# Editing a nanobody against the copper resistance protein CopC

The target is CopC, a copper resistance protein from Alphaproteobacteria, and the sequence used here may represent one domain of it. The binding site consists largely of β-strands and their neighbouring loops, with exposed hydrophobic side chains flanked by acidic ones.

Target sequence: MNHFLKLLTLVSFGTAVFSQALAHSDIEMTIPDNEAILEEVPETITIHMISKVRLTKVEMQYEDHPIVKIDISEYKKFQKEFTLTIETMGAGIYGIFWRALGQDGHPMNGSFTFTVIE

Starting nanobody (VHH): QVQLVESGGGLVQAGGSLRLSCAASGSIFGLVLMGWYRQAPGKERELVAAITSSGSTAYADSVKGRFTISRDNAKNTVYLQMNSLKPEDTAVYYCNFVLLIRDDGEYPLVAYWGKGTPVTVSS

Co-folded model of the target and the binder:
Amino acid sequence: MNHFLKLLTLVSFGTAVFSQALAHSDIEMTIPDNEAILEEVPETITIHMISKVRLTKVEMQYEDHPIVKIDISEYKKFQKEFTLTIETMGAGIYGIFWRALGQDGHPMNGSFTFTVIE
Amino acid sequence: QVQLVESGGGLVQAGGSLRLSCAASGSIFGLVLMGWYRQAPGKERELVAAITSSGSTAYADSVKGRFTISRDNAKNTVYLQMNSLKPEDTAVYYCNFVLLIRDDGEYPLVAYWGKGTPVTVSS
Repeated sequence: MNHFLKLLTLVSFGTAVFSQALAHSDIEMTIPDNEAILEEVPETITIHMISKVRLTKVEMQYEDHPIVKIDISEYKKFQKEFTLTIETMGAGIYGIFWRALGQDGHPMNGSFTFTVIE
Repeated sequence: QVQLVESGGGLVQAGGSLRLSCAASGSIFGLVLMGWYRQAPGKERELVAAITSSGSTAYADSVKGRFTISRDNAKNTVYLQMNSLKPEDTAVYYCNFVLLIRDDGEYPLVAYWGKGTPVTVSS
């Protein structure tokens, strides 16, 4: 009786921590990785989705500058991987903000950041 | 609204040390980066040390091995330990907290800045 109750208590604590680790995303990976710190501004970014999507918008924010659009005009079909050229702005934090449609037409969005320190 | 207060600056001789602190008040929900910038007179502001919300750190080449960034998440405070100080380190030091607000507006990342703490390194 007491050993069974102690095991249930331990599982409860583990479940709370595990719940944070179970957050799923529509992204399989990005290059740069989310929150990566780099020594040079990358010429491109890559977004690799778990399933096929159609990108509808990608935007970039550098530091405290207003957001700007990234050119996605070459990507008009549903696909999993997107490689985009970005403007090099210097050292600092970059935010990438994307929107897409799934093949069933549901909207999706997400973001990642990376930081350049020279 | 977040308010940042720096402390720990001052005058020090070359080779000396200072420890800067920056405490945030208000909600920091969405925090992605904490950083220390510096600006010397007539120069552009430069990022010298950063720590991500996951705890990864990085340093500008000019301060590597001499400066250490750290944080106390319970106090919403970031620190900069500055050792082996040089006259070239003379600047106003600003702390910076960057939050992801997830607003559809022009500024999904919002930066909060301290007022700055002067550091003078005499030879």

Residues are numbered sequentially along each chain, not by an antibody scheme. All structures and changes in binding are computed, and none has been confirmed by measurement.

At the start, the binder's L33 (CDR1) and V98 (CDR3) rest on target I93. Its CDR2 meets target E35 and I37, while its framework reaches target E39, E63, I117 and E118. The rest of CDR3 stretches across target Q61, D64 to I67, F97 and R99. Each variant is built on the best design so far, called the working design, and compared with it.

## S56→D, Y59→F, Y107→F and L109→Y

Upon these edits, the complex is predicted to form far less readily. Beforehand, binder S56 and Y59 in CDR2 only graze the target. In CDR3, Y107 lies on target D64, H65 and P66, and L109 sits against target Q61 and I93, with a backbone hydrogen bond to Q61. The variant has no reliable modelled pose, so its contacts cannot identify a cause. It is set aside.

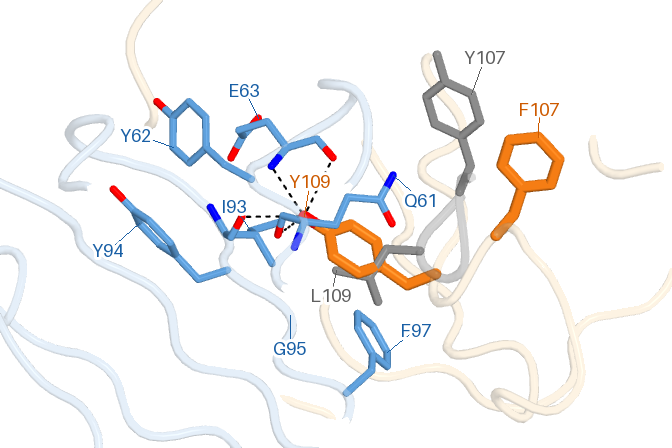
Binder L109→Y and Y107→F near target Q61, I93 and F97, with old side chains in gray, new ones in orange and target residues in blue. Dashes in these pictures mark polar contacts in a single prediction; the text counts only contacts that most of the models share.

## S56→H, T57→I, Y107→W and L109→F

Binding is evaluated for this set, which is predicted to hurt it badly. The two CDR2 residues stay peripheral. Binder W107 leaves target D64 to P66 for F97 and S111, while F109 spreads onto target Y94, G95 and T113. The pose shifts, and binder E106 loses its backbone hydrogen bond with target I67. The larger rings may displace CDR3, and the edits are dropped.

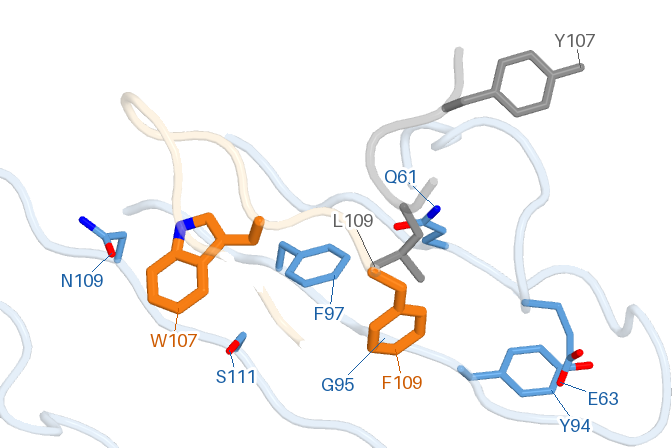
Binder L109→F and Y107→W with target Q61, Y94, G95, F97 and S111.

## A58→P, D104→Y, Y107→R and L109→G

Once these edits are made, the predicted interaction is severely undermined. They replace binder A58, which touches target I37, and D104, which forms a salt bridge with target R99, along with the same two CDR3 residues as before. No dependable pose emerges to show which change matters, and the starting design stays.

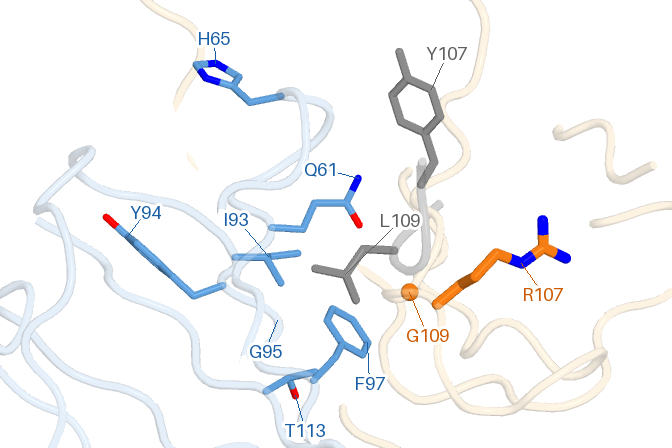
Binder L109→G and Y107→R near target Q61, H65, I93 and F97.

## T52→Y and D104→T

This variant is thought to leave the binder less able to bind. In CDR2, Y52 keeps threonine's contacts with target E35 and I37 and adds hydrogen bonding to T115. However, binder T104 gives up the salt bridge, S53 loses its hydrogen bond to target E35, and V98 and L109 lift off target I93. Those losses may outweigh the gain, and neither edit is kept.

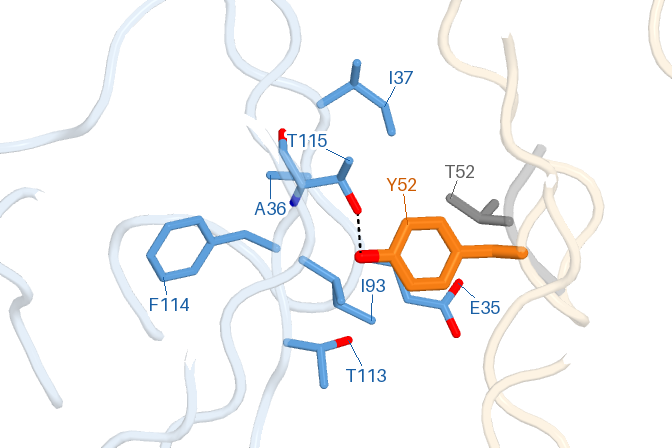
Binder T52→Y with target E35, I37 and T115.

## S54→R

With this CDR2 edit, the binder's predicted hold loosens. Arginine might seem a natural partner for target E35, but here it only brushes that residue, as serine does. Binder E106 also loses contact with target P66. These small changes do not clearly explain the result, and the variant is discarded.

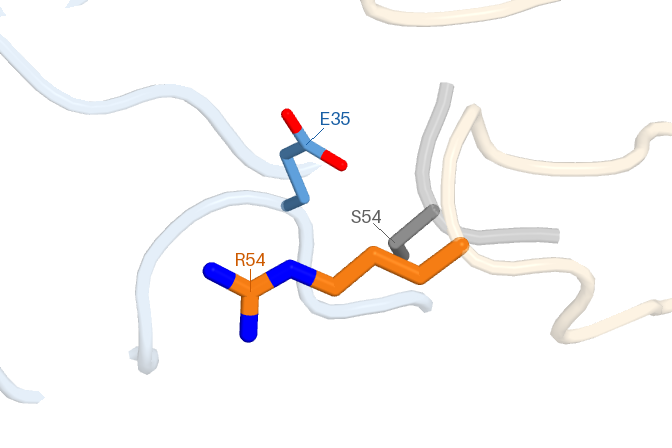
Binder S54→R beside target E35.

## S53→Y and Y107→I

Upon this pair of edits, the modelled complex forms far less readily. Binder Y53 in CDR2 lacks serine's hydrogen bond to target E35. I107 finds no steady partner, and neighbouring E106 comes away from target P66 and I67. Weakening both loops at once probably accounts for the drop. The working design is unchanged.

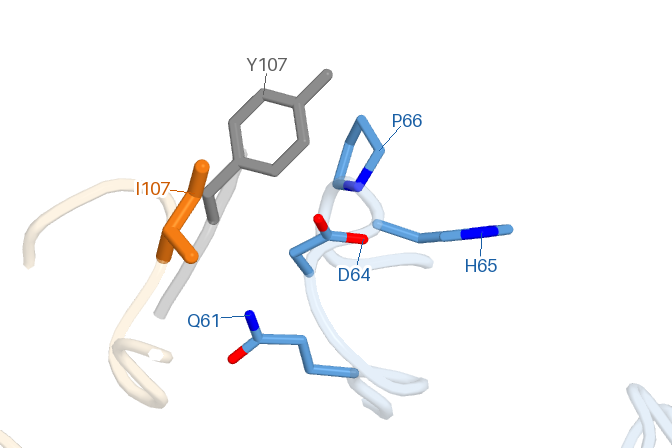
Binder Y107→I near target D64, H65 and P66.

## S54→R and A111→H

When binding is evaluated, this combination is predicted to help. Binder A111 in CDR3 has no steady contact, whereas histidine lies against target E63 and D64 and hydrogen-bonds to the E63 backbone. R54 now forms a salt bridge with target E35 and a hydrogen bond to the N34 backbone, and binder L109 gains target T113.

Because S54→R alone is unfavorable, H111 appears to make the difference, perhaps by settling the binder where the arginine can engage. Both edits enter the working design.

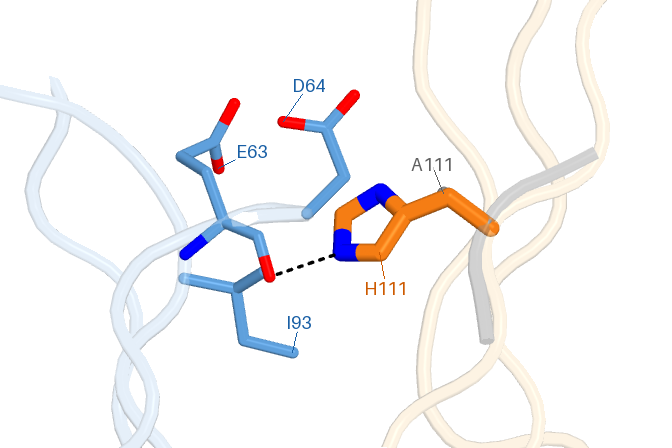
Binder A111→H with target E63, D64 and I93.

## L33→Q and L109→P

Once both edits are made, the modelled interaction is greatly weakened. Binder Q33 stays on target I93 and adds a hydrogen bond to T115. P109 retains only target F97, losing Q61, I93 and T113. Proline has no backbone NH to donate, which may explain why the hydrogen bond to Q61 disappears. The pose shifts, binder Y107 leaves target D64 and H65, and the pair is dropped.

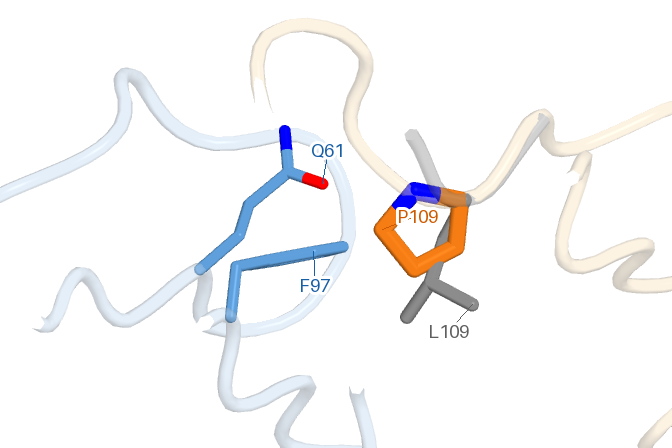
Binder L109→P with target Q61 and F97, the old binder laid onto the new pose.

## A58→G

This CDR2 variant is expected to be better able to bind. Alanine's methyl group presses on target I37, while glycine only skims I37 and I117. The contacts do not explain the gain, though removing the methyl could ease a tight fit or let the backbone adjust. G58 joins the working design.

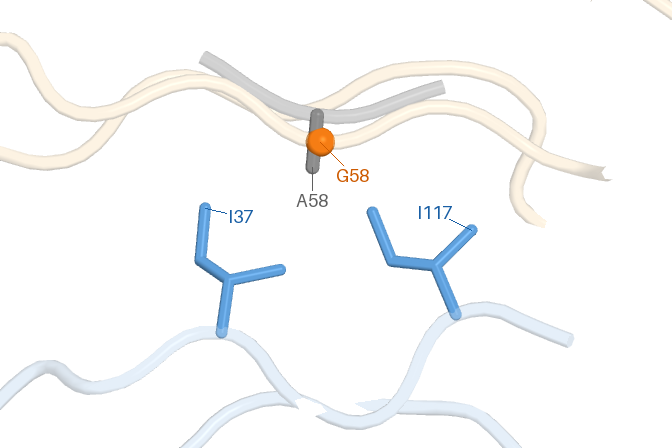
Binder A58→G beside target I37 and I117.

## T52→Q, G105→E, P108→W and L109→K

With these edits, the computed hold loosens sharply. Binder Q52 adds a hydrogen bond to the target E35 backbone. E105 and E106 pair with target R99 in place of D104, but W108 loses proline's close fit on target I67 and F97. K109 hydrogen-bonds to the backbone of target E63 and I93 while leaving F97 and T113. Placing a charge beside hydrophobic I93 may be costly, although no edit is isolated. None is retained.

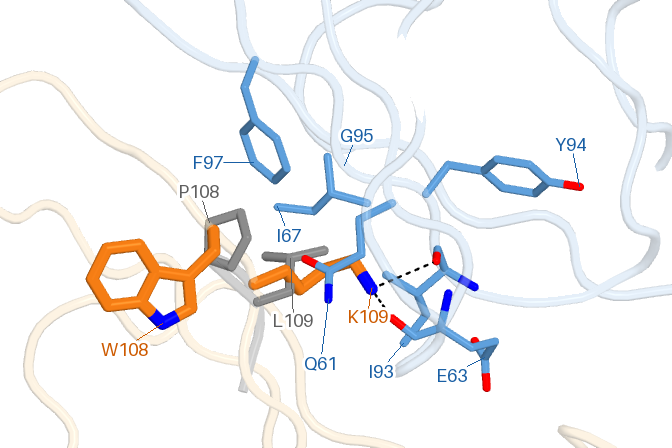
Binder L109→K and P108→W with target Q61, E63, I67, I93 and F97.

## S53→R and Y107→K

Upon these edits, the complex is predicted to form about as readily. Binder R53 turns the hydrogen bond with target E35 into a salt bridge. K107 still lies along target D64 to P66 and hydrogen-bonds to the D64 backbone. Meanwhile, binder D104 loses target R99 and L109 loses target F97. Gains and losses may cancel, and the working design stands.

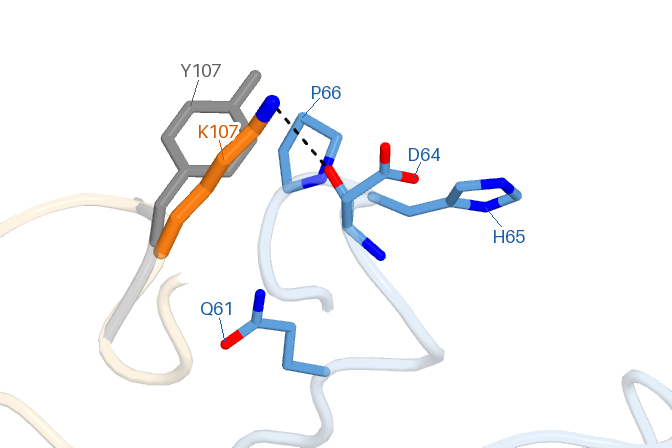
Binder Y107→K with target D64, H65 and P66.

## V32→W, T52→W, V98→I and R102→S

Evaluation of this set predicts substantial harm to binding. Binder W32 in CDR1 reaches target F112 and T113, W52 trades target I37 for T113, and I98 stays on target I93. S102 in CDR3 loses arginine's hydrogen bond to target N109. The tryptophans may prop the surfaces apart, since binder L33, S53 and L109 lose target T115, E35 and I93, respectively. The variant is set aside.

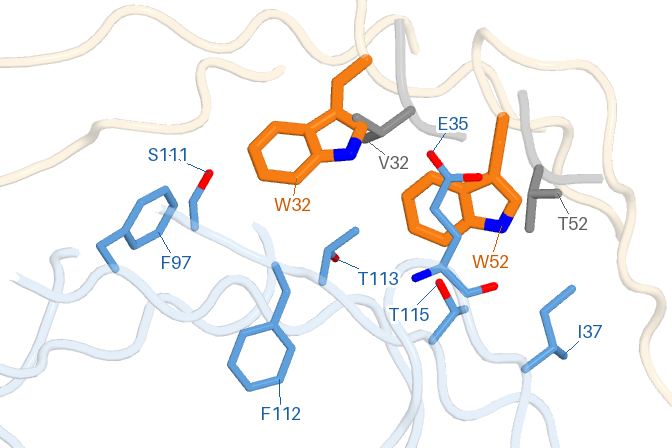
Binder V32→W and T52→W with target E35, I37, F112 and T113.

## L33→W, A50→Q, D104→T and Y107→S

Once these edits are in place, the predicted interaction is heavily undermined. Binder W33 extends beyond target I93 and T115 to E35, I37, T113 and F114. Q50 in CDR2 hydrogen-bonds to target T115, which alanine does not reach. In CDR3, T104 loses target R99, and S107 only grazes the loop that tyrosine covers. The new contacts apparently fail to offset these losses or add crowding, so the edits are dropped.

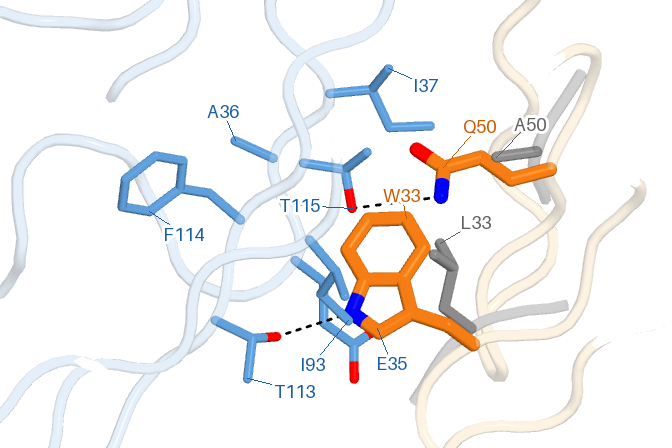
Binder L33→W and A50→Q with target E35, I37, I93, T113 and T115.

## L33→R

This variant is thought to be about as able to bind as the working design. Binder R33 rests on target I93 and T115 just as leucine does, probably because arginine's hydrocarbon stem can stand in for an aliphatic side chain. Leucine stays in the working design.

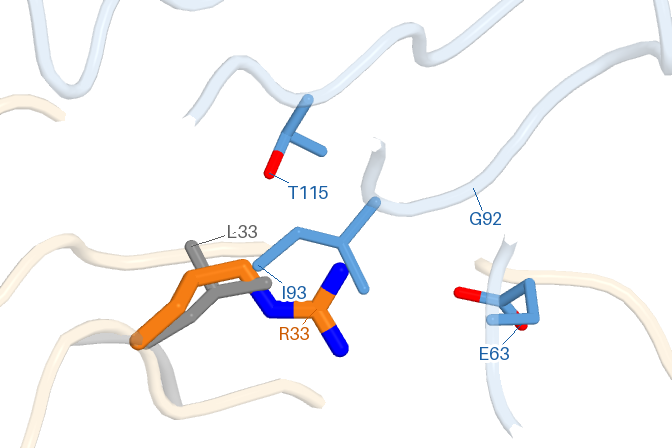
Binder L33→R with target E63, I93 and T115.

## D104→G

With this edit, the predicted hold is essentially unchanged. Binder G104 has no steady target contact, so the salt bridge to target R99 seems to contribute little, as is common for exposed charge pairs. Its loss alone is therefore unlikely to explain the earlier declines involving this position. The edit is not adopted.

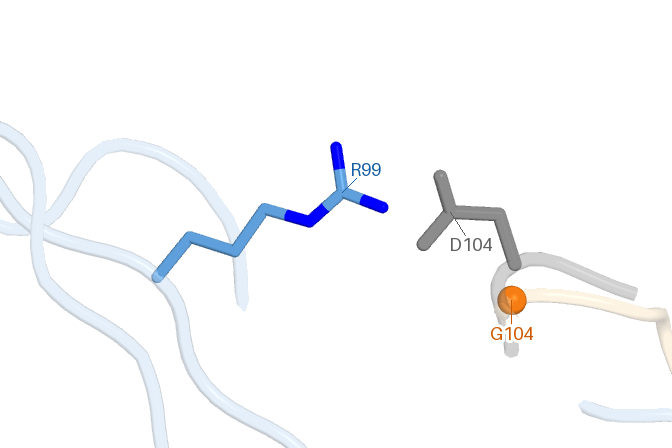
Binder D104→G near target R99.

## V32→I, L33→R, T57→I and P108→A

Upon these edits, the complex is predicted to form more readily. Binder I32 settles on target T113, where valine has little contact with the target. R33 keeps target I93 and T115 and now hydrogen-bonds to T115. I57 stays peripheral, although binder S56 closes onto target I37.

A108 sits more loosely than proline on target I67 and F97, and CDR3 rearranges. Binder L100 leaves target F97, E106 releases target I67, and D104 meets target R99 through its backbone instead of a salt bridge. L33→R is neutral alone, so the gain seems to need at least one of its companions. All four are carried forward.

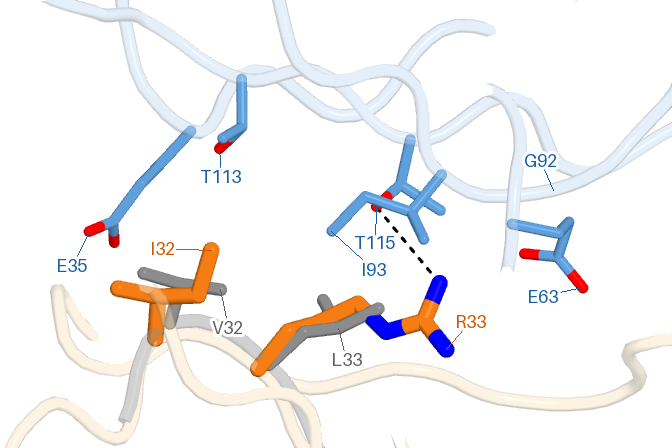
Binder L33→R and V32→I with target I93, T113 and T115.

## The resulting design

This variant is the best overall, with a confidently modelled interface and far better predicted binding than the start. It carries V32→I, L33→R, S54→R, T57→I, A58→G, P108→A and A111→H.

Final sequence: QVQLVESGGGLVQAGGSLRLSCAASGSIFGLIRMGWYRQAPGKERELVAAITSRGSIGYADSVKGRFTISRDNAKNTVYLQMNSLKPEDTAVYYCNFVLLIRDDGEYALVHYWGKGTPVTVSS

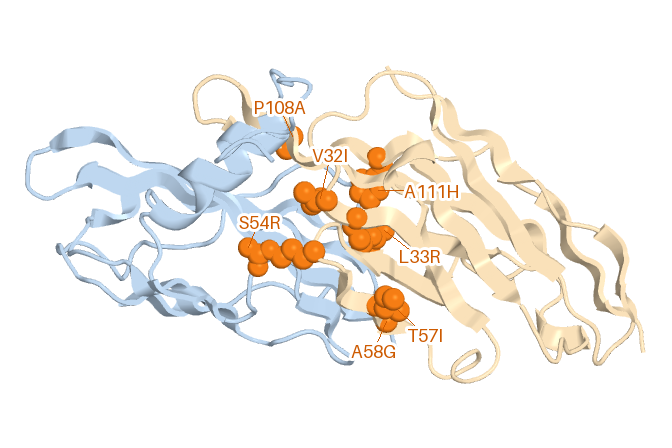
The final complex, with the target in pale blue, the binder in pale orange and side chains that differ from the start as orange spheres.

## What CopC wants from a binder

The predictions favor aliphatic cover over target I93, F97, T113 and T115, supplied by binder I32, V98, L109 and the stem of R33. Leucine at 109, with its backbone hydrogen bond to target Q61, is worth keeping. Every variant replacing it fares far worse, though always alongside other edits.

At the acidic edges, they favor hydrogen-bond donors: binder S53 and R54 for target E35 and N34, and Y37 and H111 for target E63. R54 is favorable only in designs that also carry H111. The framework adds L47 on target I117, D61 on E118 and K64 paired with E39. Near target I37, modest T52 and minimal G58 suit the models.

CDR3 has some freedom. In the final model, binder Y107 lies on target F97 and N109 to S111, E106 pairs with target K57 and R99 despite nearby E59, and R102 hydrogen-bonds to target N109. Tyrosine remains the safest choice at 107, with lysine tolerated alongside R53, while the charge at 104 appears dispensable.

The predictions discourage combinations that put bulky aromatics at binder 32, 33 or 52, or that replace L109 and Y107 together. Extra contacts often accompany weaker predicted binding here, so judge each edit by what it displaces as well as what it adds.